Designing a minibinder for an archease domain-containing protein

The target is an archease domain-containing protein from Nitrosopumilales.

Target sequence: MSYKFLDHATDAIIEITAKDIKEAFALAAEAEINLTLDQDKVEEKGKMDFNANGKDLRYLLFSWLEEIPFLLITEGFAIKRIEFNIEENDGYTIKATAYGEPLDVQKHNFKVEIKAPTFYDMEIRTNGKVYMRFLLDL

Starting binder sequence: QDDFERLLEELRRISEERRPIAIIVLSNSEDEGESPVRALYRNDDGSVTILEPVTLDEDEYEELIDWLLSQ

This is the structural model for those sequences.
Amino acid sequence: MSYKFLDHATDAIIEITAKDIKEAFALAAEAEINLTLDQDKVEEKGKMDFNANGKDLRYLLFSWLEEIPFLLITEGFAIKRIEFNIEENDGYTIKATAYGEPLDVQKHNFKVEIKAPTFYDMEIRTNGKVYMRFLLDL
Amino acid sequence: QDDFERLLEELRRISEERRPIAIIVLSNSEDEGESPVRALYRNDDGSVTILEPVTLDEDEYEELIDWLLSQ
């Protein structure tokens, strides 16, 4: 397997199966974190609160997927663990806390910057088990 | 024997344990017909396990996704 291909990648497609929406969203964030850095190398030295919202699940997922790279890159906060709840009240809200430490490019083996999620080819199926598919611009 | 077979065997085992699975697929604008793939899953204690990367051709990728959707 070649890390050279990672250097030339222009996008990443994430495919997820899970038993419910919360589990799927958790794994979506984990996918973004592990695409970006080595999560195993991160220590829980601090925390940052954040939130996401959307009028439906697609907008909620987009908002959620935007927050992770914002914390990692813009705020420079490497994430070890996230605690969150999803609430449905005339739309959706996520209230979350990320646990981790300031990003260290060498310690955390920073690999790639996620520029943005997209709505292109985004799919969420919730009848029974949850399936999610989304594309990230790198 | 081959990397795709090993990946599917591991994912079948994980699926029998009813753990959620994520597949990360990397591509470029050139689309050479091959894609590096990494699978990851979440353990009961909240930790994440990441499998070794595997390069799949288009047929193997379609088979992987068909399997994933059948779960």

All structures and outcomes here come from computer prediction, not from laboratory measurement.

What effect does V48A+I50F+Y61F have on the binder's predicted affinity? V48 and I50, on its third strand, rest against target E30 and N34, while Y61, on its second helix, hydrogen-bonds to target E15.

Result: Predicted affinity falls sharply, so the starting design stays. A48 and F50 keep the same partners, but F61 lacks the hydroxyl needed for the hydrogen bond. That loss may matter, though the three mutations cannot be judged separately.

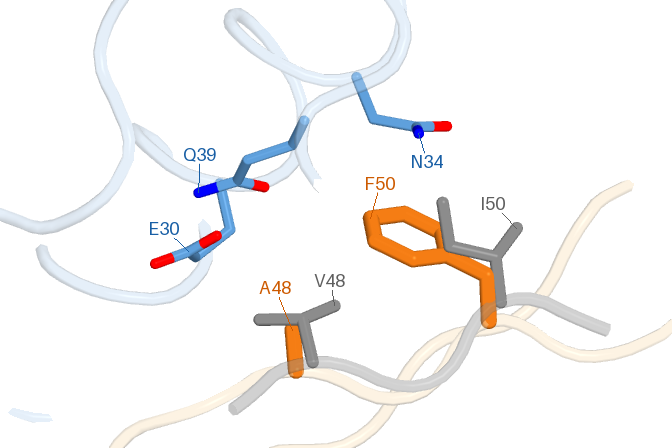
Binder I50F and V48A near target E30, N34 and Q39, with old side chains gray, new ones orange and target residues blue. Dashes in these pictures mark polar contacts in a single prediction; the discussion ignores those that don't recur across predictions.

True or false: S27P would boost predicted affinity? Binder S27, in the loop after the first strand, makes backbone hydrogen bonds with target T10 and D11.

Result: True, and this variant becomes the best design so far. P27 gives up those bonds and nestles against target T10, D11 and L138. Its rigid ring may steady the loop while adding nonpolar contact.

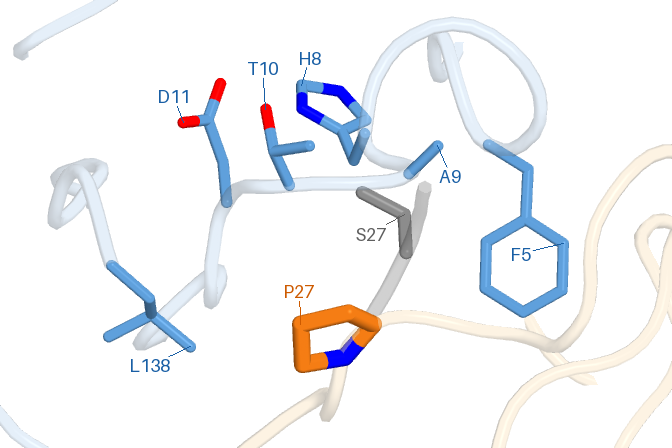
Binder S27P beside target T10, D11 and L138.

Is P20L+P27S+L40I likely to strengthen binding? Binder P20, just before the first strand, touches target A18, E23 and L27. Binder P27 meets target T10, D11 and L138, and L40, on the second strand, meets target L27, E30 and N34.

Result: No, predicted binding is much weaker, and the variant is dropped. S27 regains its backbone bonds, but L20 only grazes the target and I40 has no lasting contact. The binder shifts, and I21 loses its backbone bond to target T17. The reversal at 27 probably contributes, as may poor fit at 20 and 40.

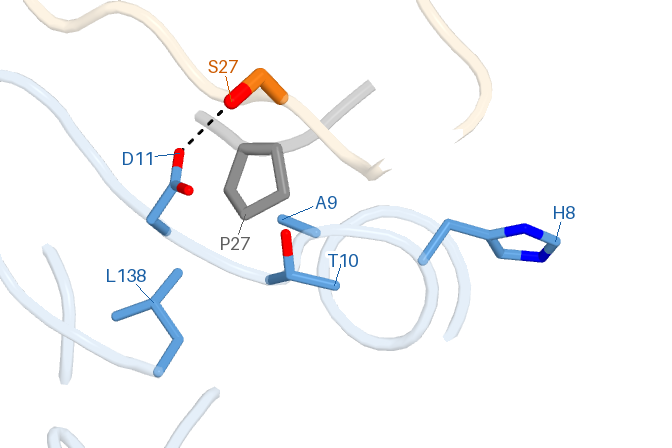
Binder P27S beside target T10, D11 and L138.

How does A22M+V48G+I65L affect predicted affinity? Binder A22, on the first strand, faces target I16 and L27. V48 touches target E30, and I65, on the second helix, touches target E15.

Result: Predicted affinity drops steeply, and nothing is kept. M22 also reaches target I14, E30 and A31, L65 stays on E15, and G48 loses contact. Methionine may crowd a tight space, and glycine may loosen its strand.

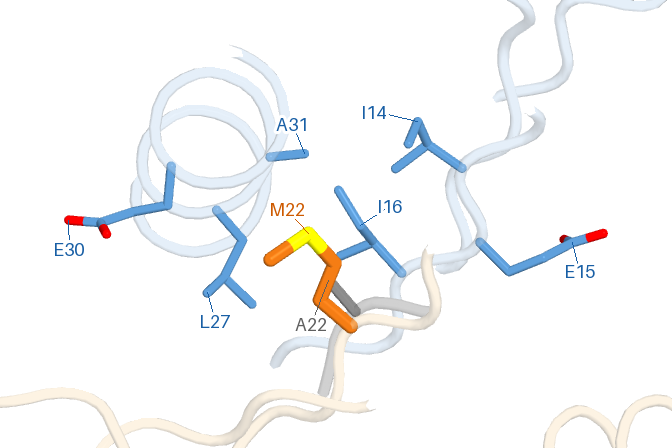
Binder A22M among target I14, I16, L27, E30 and A31.

True or false: P20A+V25K+L26F would raise predicted affinity? Binder P20 touches target A18, E23 and L27. On the first strand, V25 contacts and backbone-pairs with target I13, while L26 only brushes target D11 and L35.

Result: True, and all three join S27P in the best design so far. A20 keeps target A18, K25 preserves the contacts with I13, and F26 settles on L35. Binder Q71 also gains a backbone hydrogen bond to target K129. The larger ring at 26 may fill space better, but no mutation earns the credit alone.

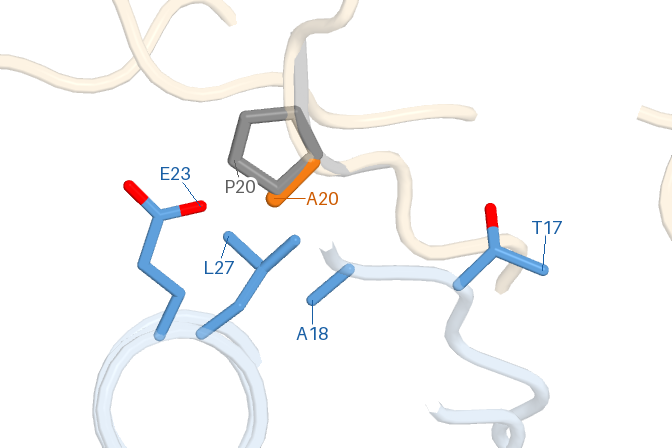
Binder P20A near target T17, A18, E23 and L27.

Is R18G likely to strengthen binding? Binder R18 sits in the loop ahead of the first strand, without a stable target contact.

Result: No, it is predicted to be neutral and is not adopted. G18 just brushes target K19, and binder Q71 loses its bond to target K129. Neither that bond nor the arginine appears essential.

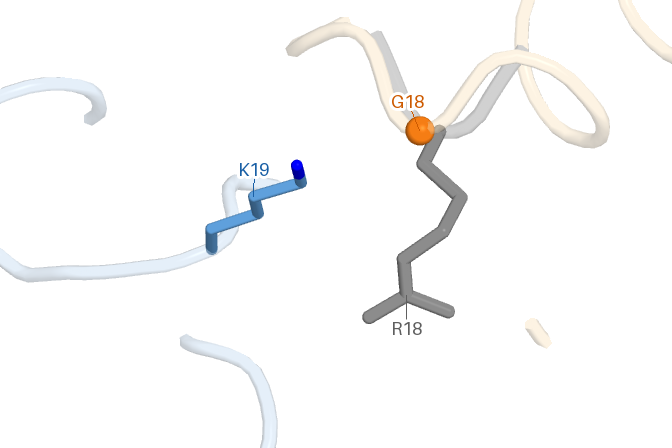
Binder R18G near target K19.

What does K25F+F26N+L40K do to predicted affinity? Binder K25 pairs with target I13, F26 rests on target L35, and L40 touches target N34.

Result: Predicted affinity decreases greatly, so the variant is set aside. F25 adds target Y3, L6 and A9, N26 stays by L35, and K40 hydrogen-bonds to the backbone of E30. Polar groups at 26 and 40 may shed water at a cost that these contacts do not repay.

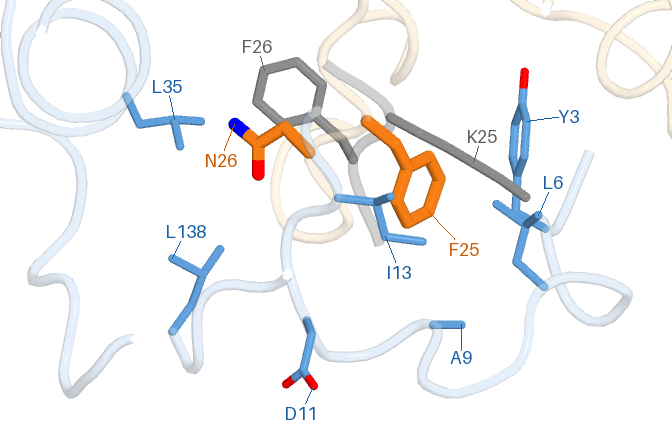
Binder K25F and F26N near target Y3, L6, A9, I13 and L35.

True or false: I21V+R42S+L69F would improve predicted affinity? Binder I21, on the first strand, backbone-pairs with target T17. R42, on the second strand, lies against target L27, and L69, on the second helix, against target Y131.

Result: False; predicted affinity goes down, and none is retained. V21 and F69 keep their partners, but S42 merely skims target E23, and binder L68 leaves target E15. Serine may be too short to cover the leucine as arginine did.

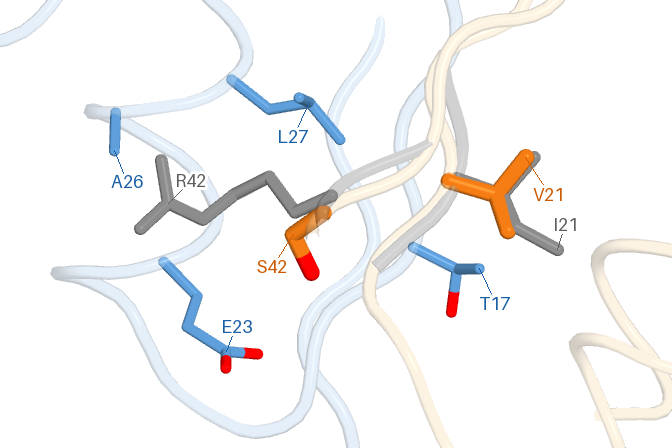
Binder I21V and R42S near target T17, E23, A26 and L27.

Is I21L+F26Y+L68K likely to tighten binding? Binder I21 pairs with target T17 and F26 touches target L35, while L68, on the second helix, covers target E15 and T17.

Result: No, it probably weakens it, and the best design so far stands. L21 and Y26 keep their contacts, while K68 hydrogen-bonds to target T17 but leaves E15. Added polarity at 26 or 68 may hurt, as may leucine's weaker preference for strands.

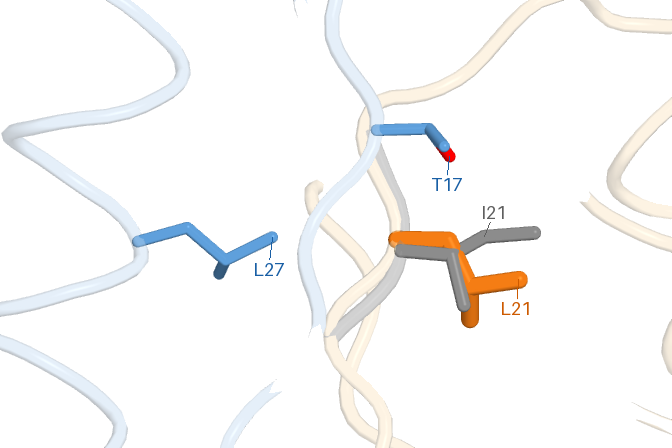
Binder I21L near target T17 and L27.

How does predicted affinity respond to F4L+S15A+R38I? Binder F4 and S15, in the first helix, make no lasting target contact. R38, on the second strand, lies near the like charge of target K111.

Result: Predicted affinity increases, and all three enter the best design so far. L4 and A15 remain off the interface. I38 lies against target Y3 and F5, and binder F26 gains target F5 and L6. Replacing charge repulsion with hydrophobic contact is a plausible cause, although the helix mutations could help indirectly.

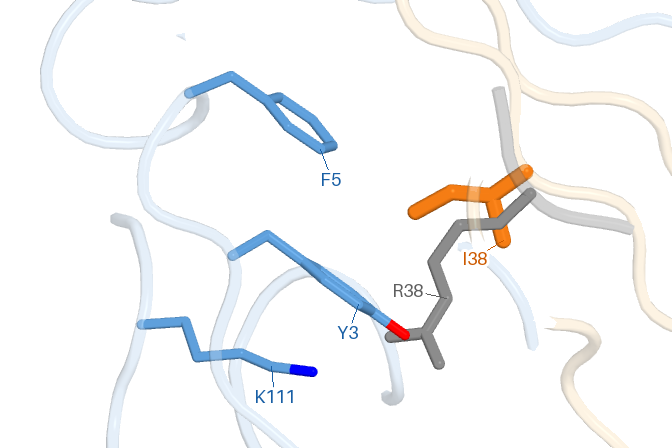
Binder R38I with target Y3, F5 and K111.

True or false: V48T+I50A+L69K would boost predicted affinity? Binder V48, I50 and L69 touch target E30, N34 and Y131, respectively.

Result: False; predicted affinity stays level, and the variant is not kept. T48 adds a hydrogen bond to target E30, while A50 scarcely reaches N34. K69 still meets target Y131 but approaches the positive R125 and R133. Gains and losses may cancel, or these positions may be tolerant.

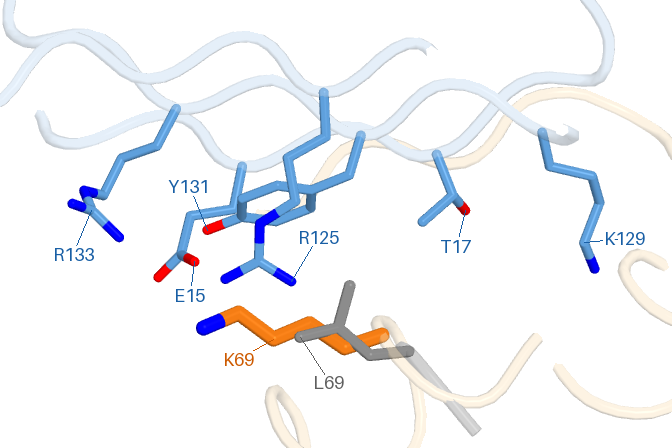
Binder L69K near target R125, Y131 and R133.

Is A20M+L40I+L68V likely to strengthen binding? Binder A20 touches target A18 and L27, L40 covers target L27 and A31, and L68 meets target T17.

Result: No, binding is predicted to be far weaker, so these are discarded. M20 trades target L27 for K19 and E23, I40 hardly reaches its partners, and V68 stays on T17. As in the earlier variant with a larger residue at 20 and isoleucine at 40, coverage of target L27 suffers, which may explain both losses.

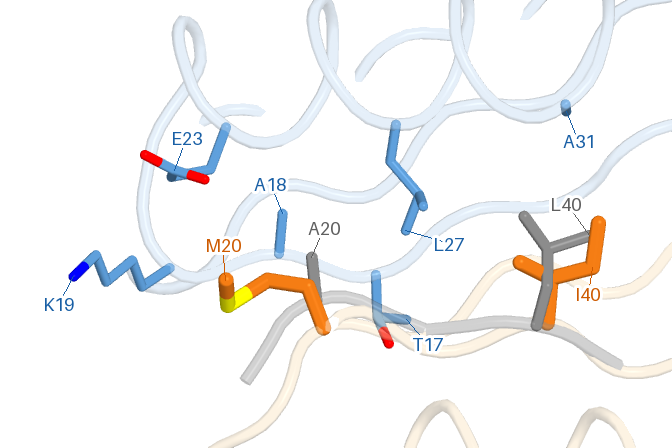
Binder A20M and L40I near target A18, K19, E23, L27 and A31.

What effect does T55L have on predicted affinity? Binder T55, on the fourth strand, has no regular contact with the target.

Result: There is no discernible predicted effect, and T55 stays. L55 does not engage the target either, so its added hydrophobic surface presumably has nothing to bind.

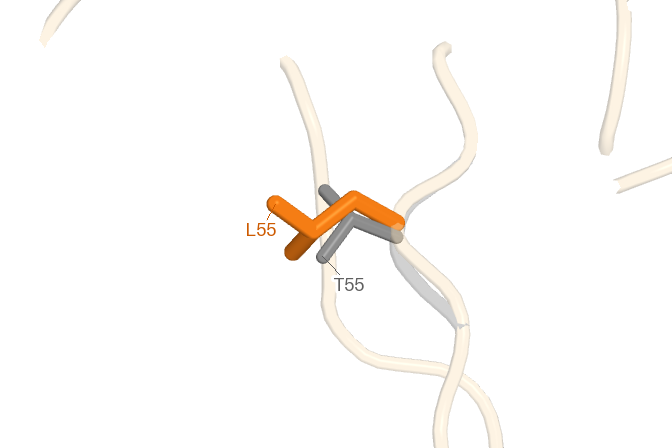
Binder T55L, with no target residue close enough to draw.

True or false: A20M+A22D+Y41F would raise predicted affinity? Binder A20 touches target A18 and L27, and A22 touches target I16 and L27. Y41, on the second strand, makes no stable contact.

Result: False; predicted affinity plunges, and the variant is rejected. M20 and D22 retain only target L27, and F41 remains off the interface. Burying aspartate against a hydrophobic patch is probably costly, and bulk at 20 again accompanies a large loss.

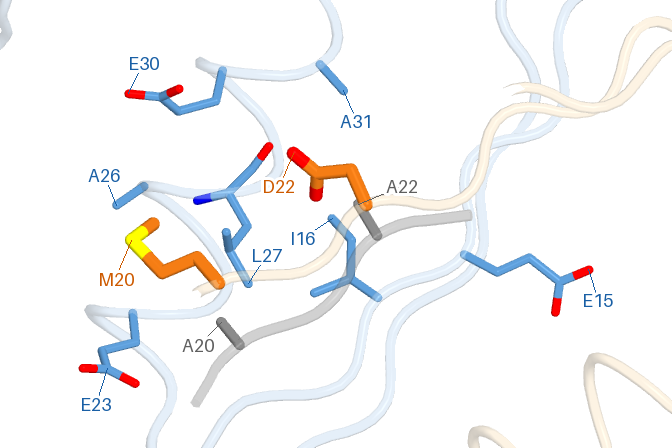
Binder A22D and A20M near target I16, E23, L27 and A31.

Is R18N likely to strengthen binding? Binder R18 now makes glancing contact with target K19.

Result: No, probably neutral, so R18 remains. N18 only brushes target K19 and K129. Together with the glycine variant, this suggests that the side chain here matters little.

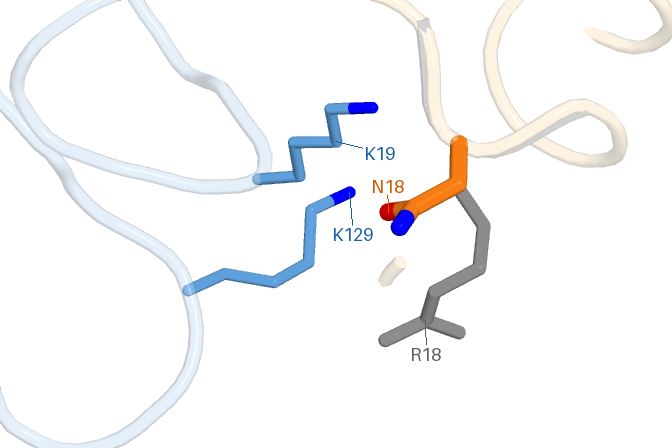
Binder R18N near target K19 and K129.

How does I23F+K25F+Y41L change predicted affinity? On the first strand, binder I23 and K25 backbone-pair with target E15 and I13. Y41 does not engage the target.

Result: Predicted affinity decreases, and none is carried forward. Both pairings survive, L41 stays clear of the target, and binder R19 even gains a salt bridge to target E23. The contacts do not explain the loss.

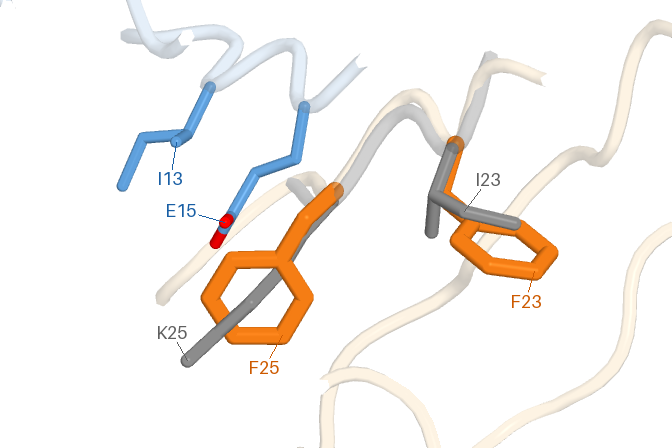
Binder K25F and I23F beside target I13 and E15.

True or false: F26L+P27R+I50P would improve predicted affinity? Binder F26 sits among target F5, L6, A12, L35 and L138. P27 touches target D11 and I13, and I50 touches target N34.

Result: False; predicted affinity holds level, and the best design so far is unchanged. L26 loses target L35 and L138, and P50 only skims Y3 and N34. R27 restores backbone bonds to target T10 and D11 and forms a salt bridge with D11, perhaps offsetting the lost packing.

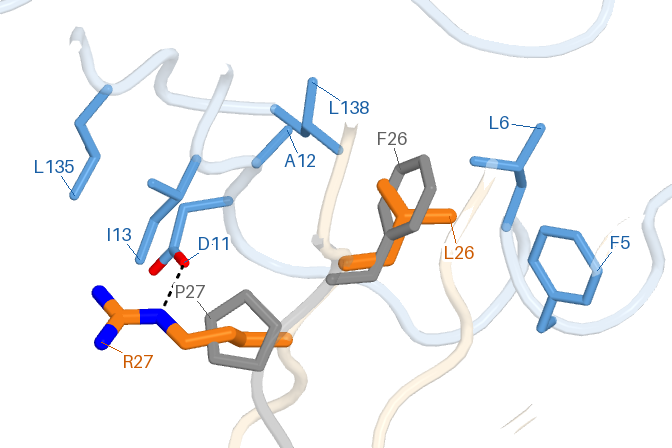
Binder F26L and P27R near target F5, L6, D11, A12 and L138.

The best design overall carries F4L+S15A+P20A+V25K+L26F+S27P+R38I and is predicted to bind far better than the start, with a confidently modelled interface.

Final binder sequence: QDDLERLLEELRRIAEERRAIAIIKFPNSEDEGESPVIALYRNDDGSVTILEPVTLDEDEYEELIDWLLSQ

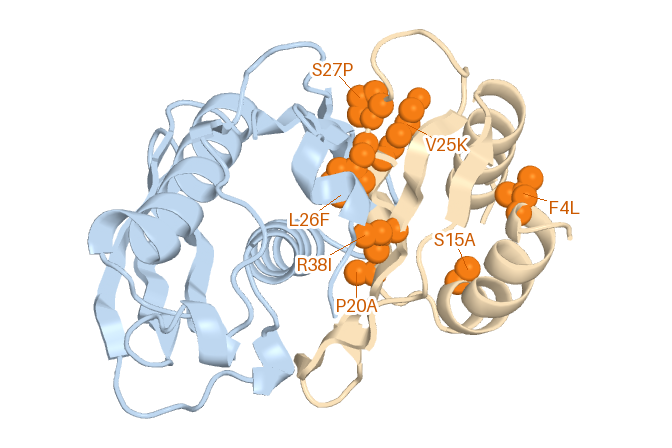
The final complex, with the target pale blue, the binder pale orange and side chains that differ from the start as orange spheres.

What does this target want? The predictions favor a binder strand whose positions 21, 23 and 25 pair through the backbone with target T17, E15 and I13. Around it, they favor small side chains at binder 20 and 22 and leucine at 40, all against target L27. Hydrophobic residues suit binder 26 and 38, near target Y3, F5 and L6. Proline suits binder 27, and arginine there is tolerated in one combination. The best design also keeps binder V48 on target E30, and Y61, I65 and L68 over target E15 and T17. Binder positions 18 and 55 seem flexible in what they accept, and so perhaps is 50.

The warnings are less certain because they come from combined mutations. The predictions argue against bulk at binder 20, bulk or charge at 22, phenylalanine at 25, polar groups at 26, isoleucine or lysine at 40, alanine or glycine at 48, and a positive charge at 38 beside target K111. Extra contacts alone do not ensure better predicted binding.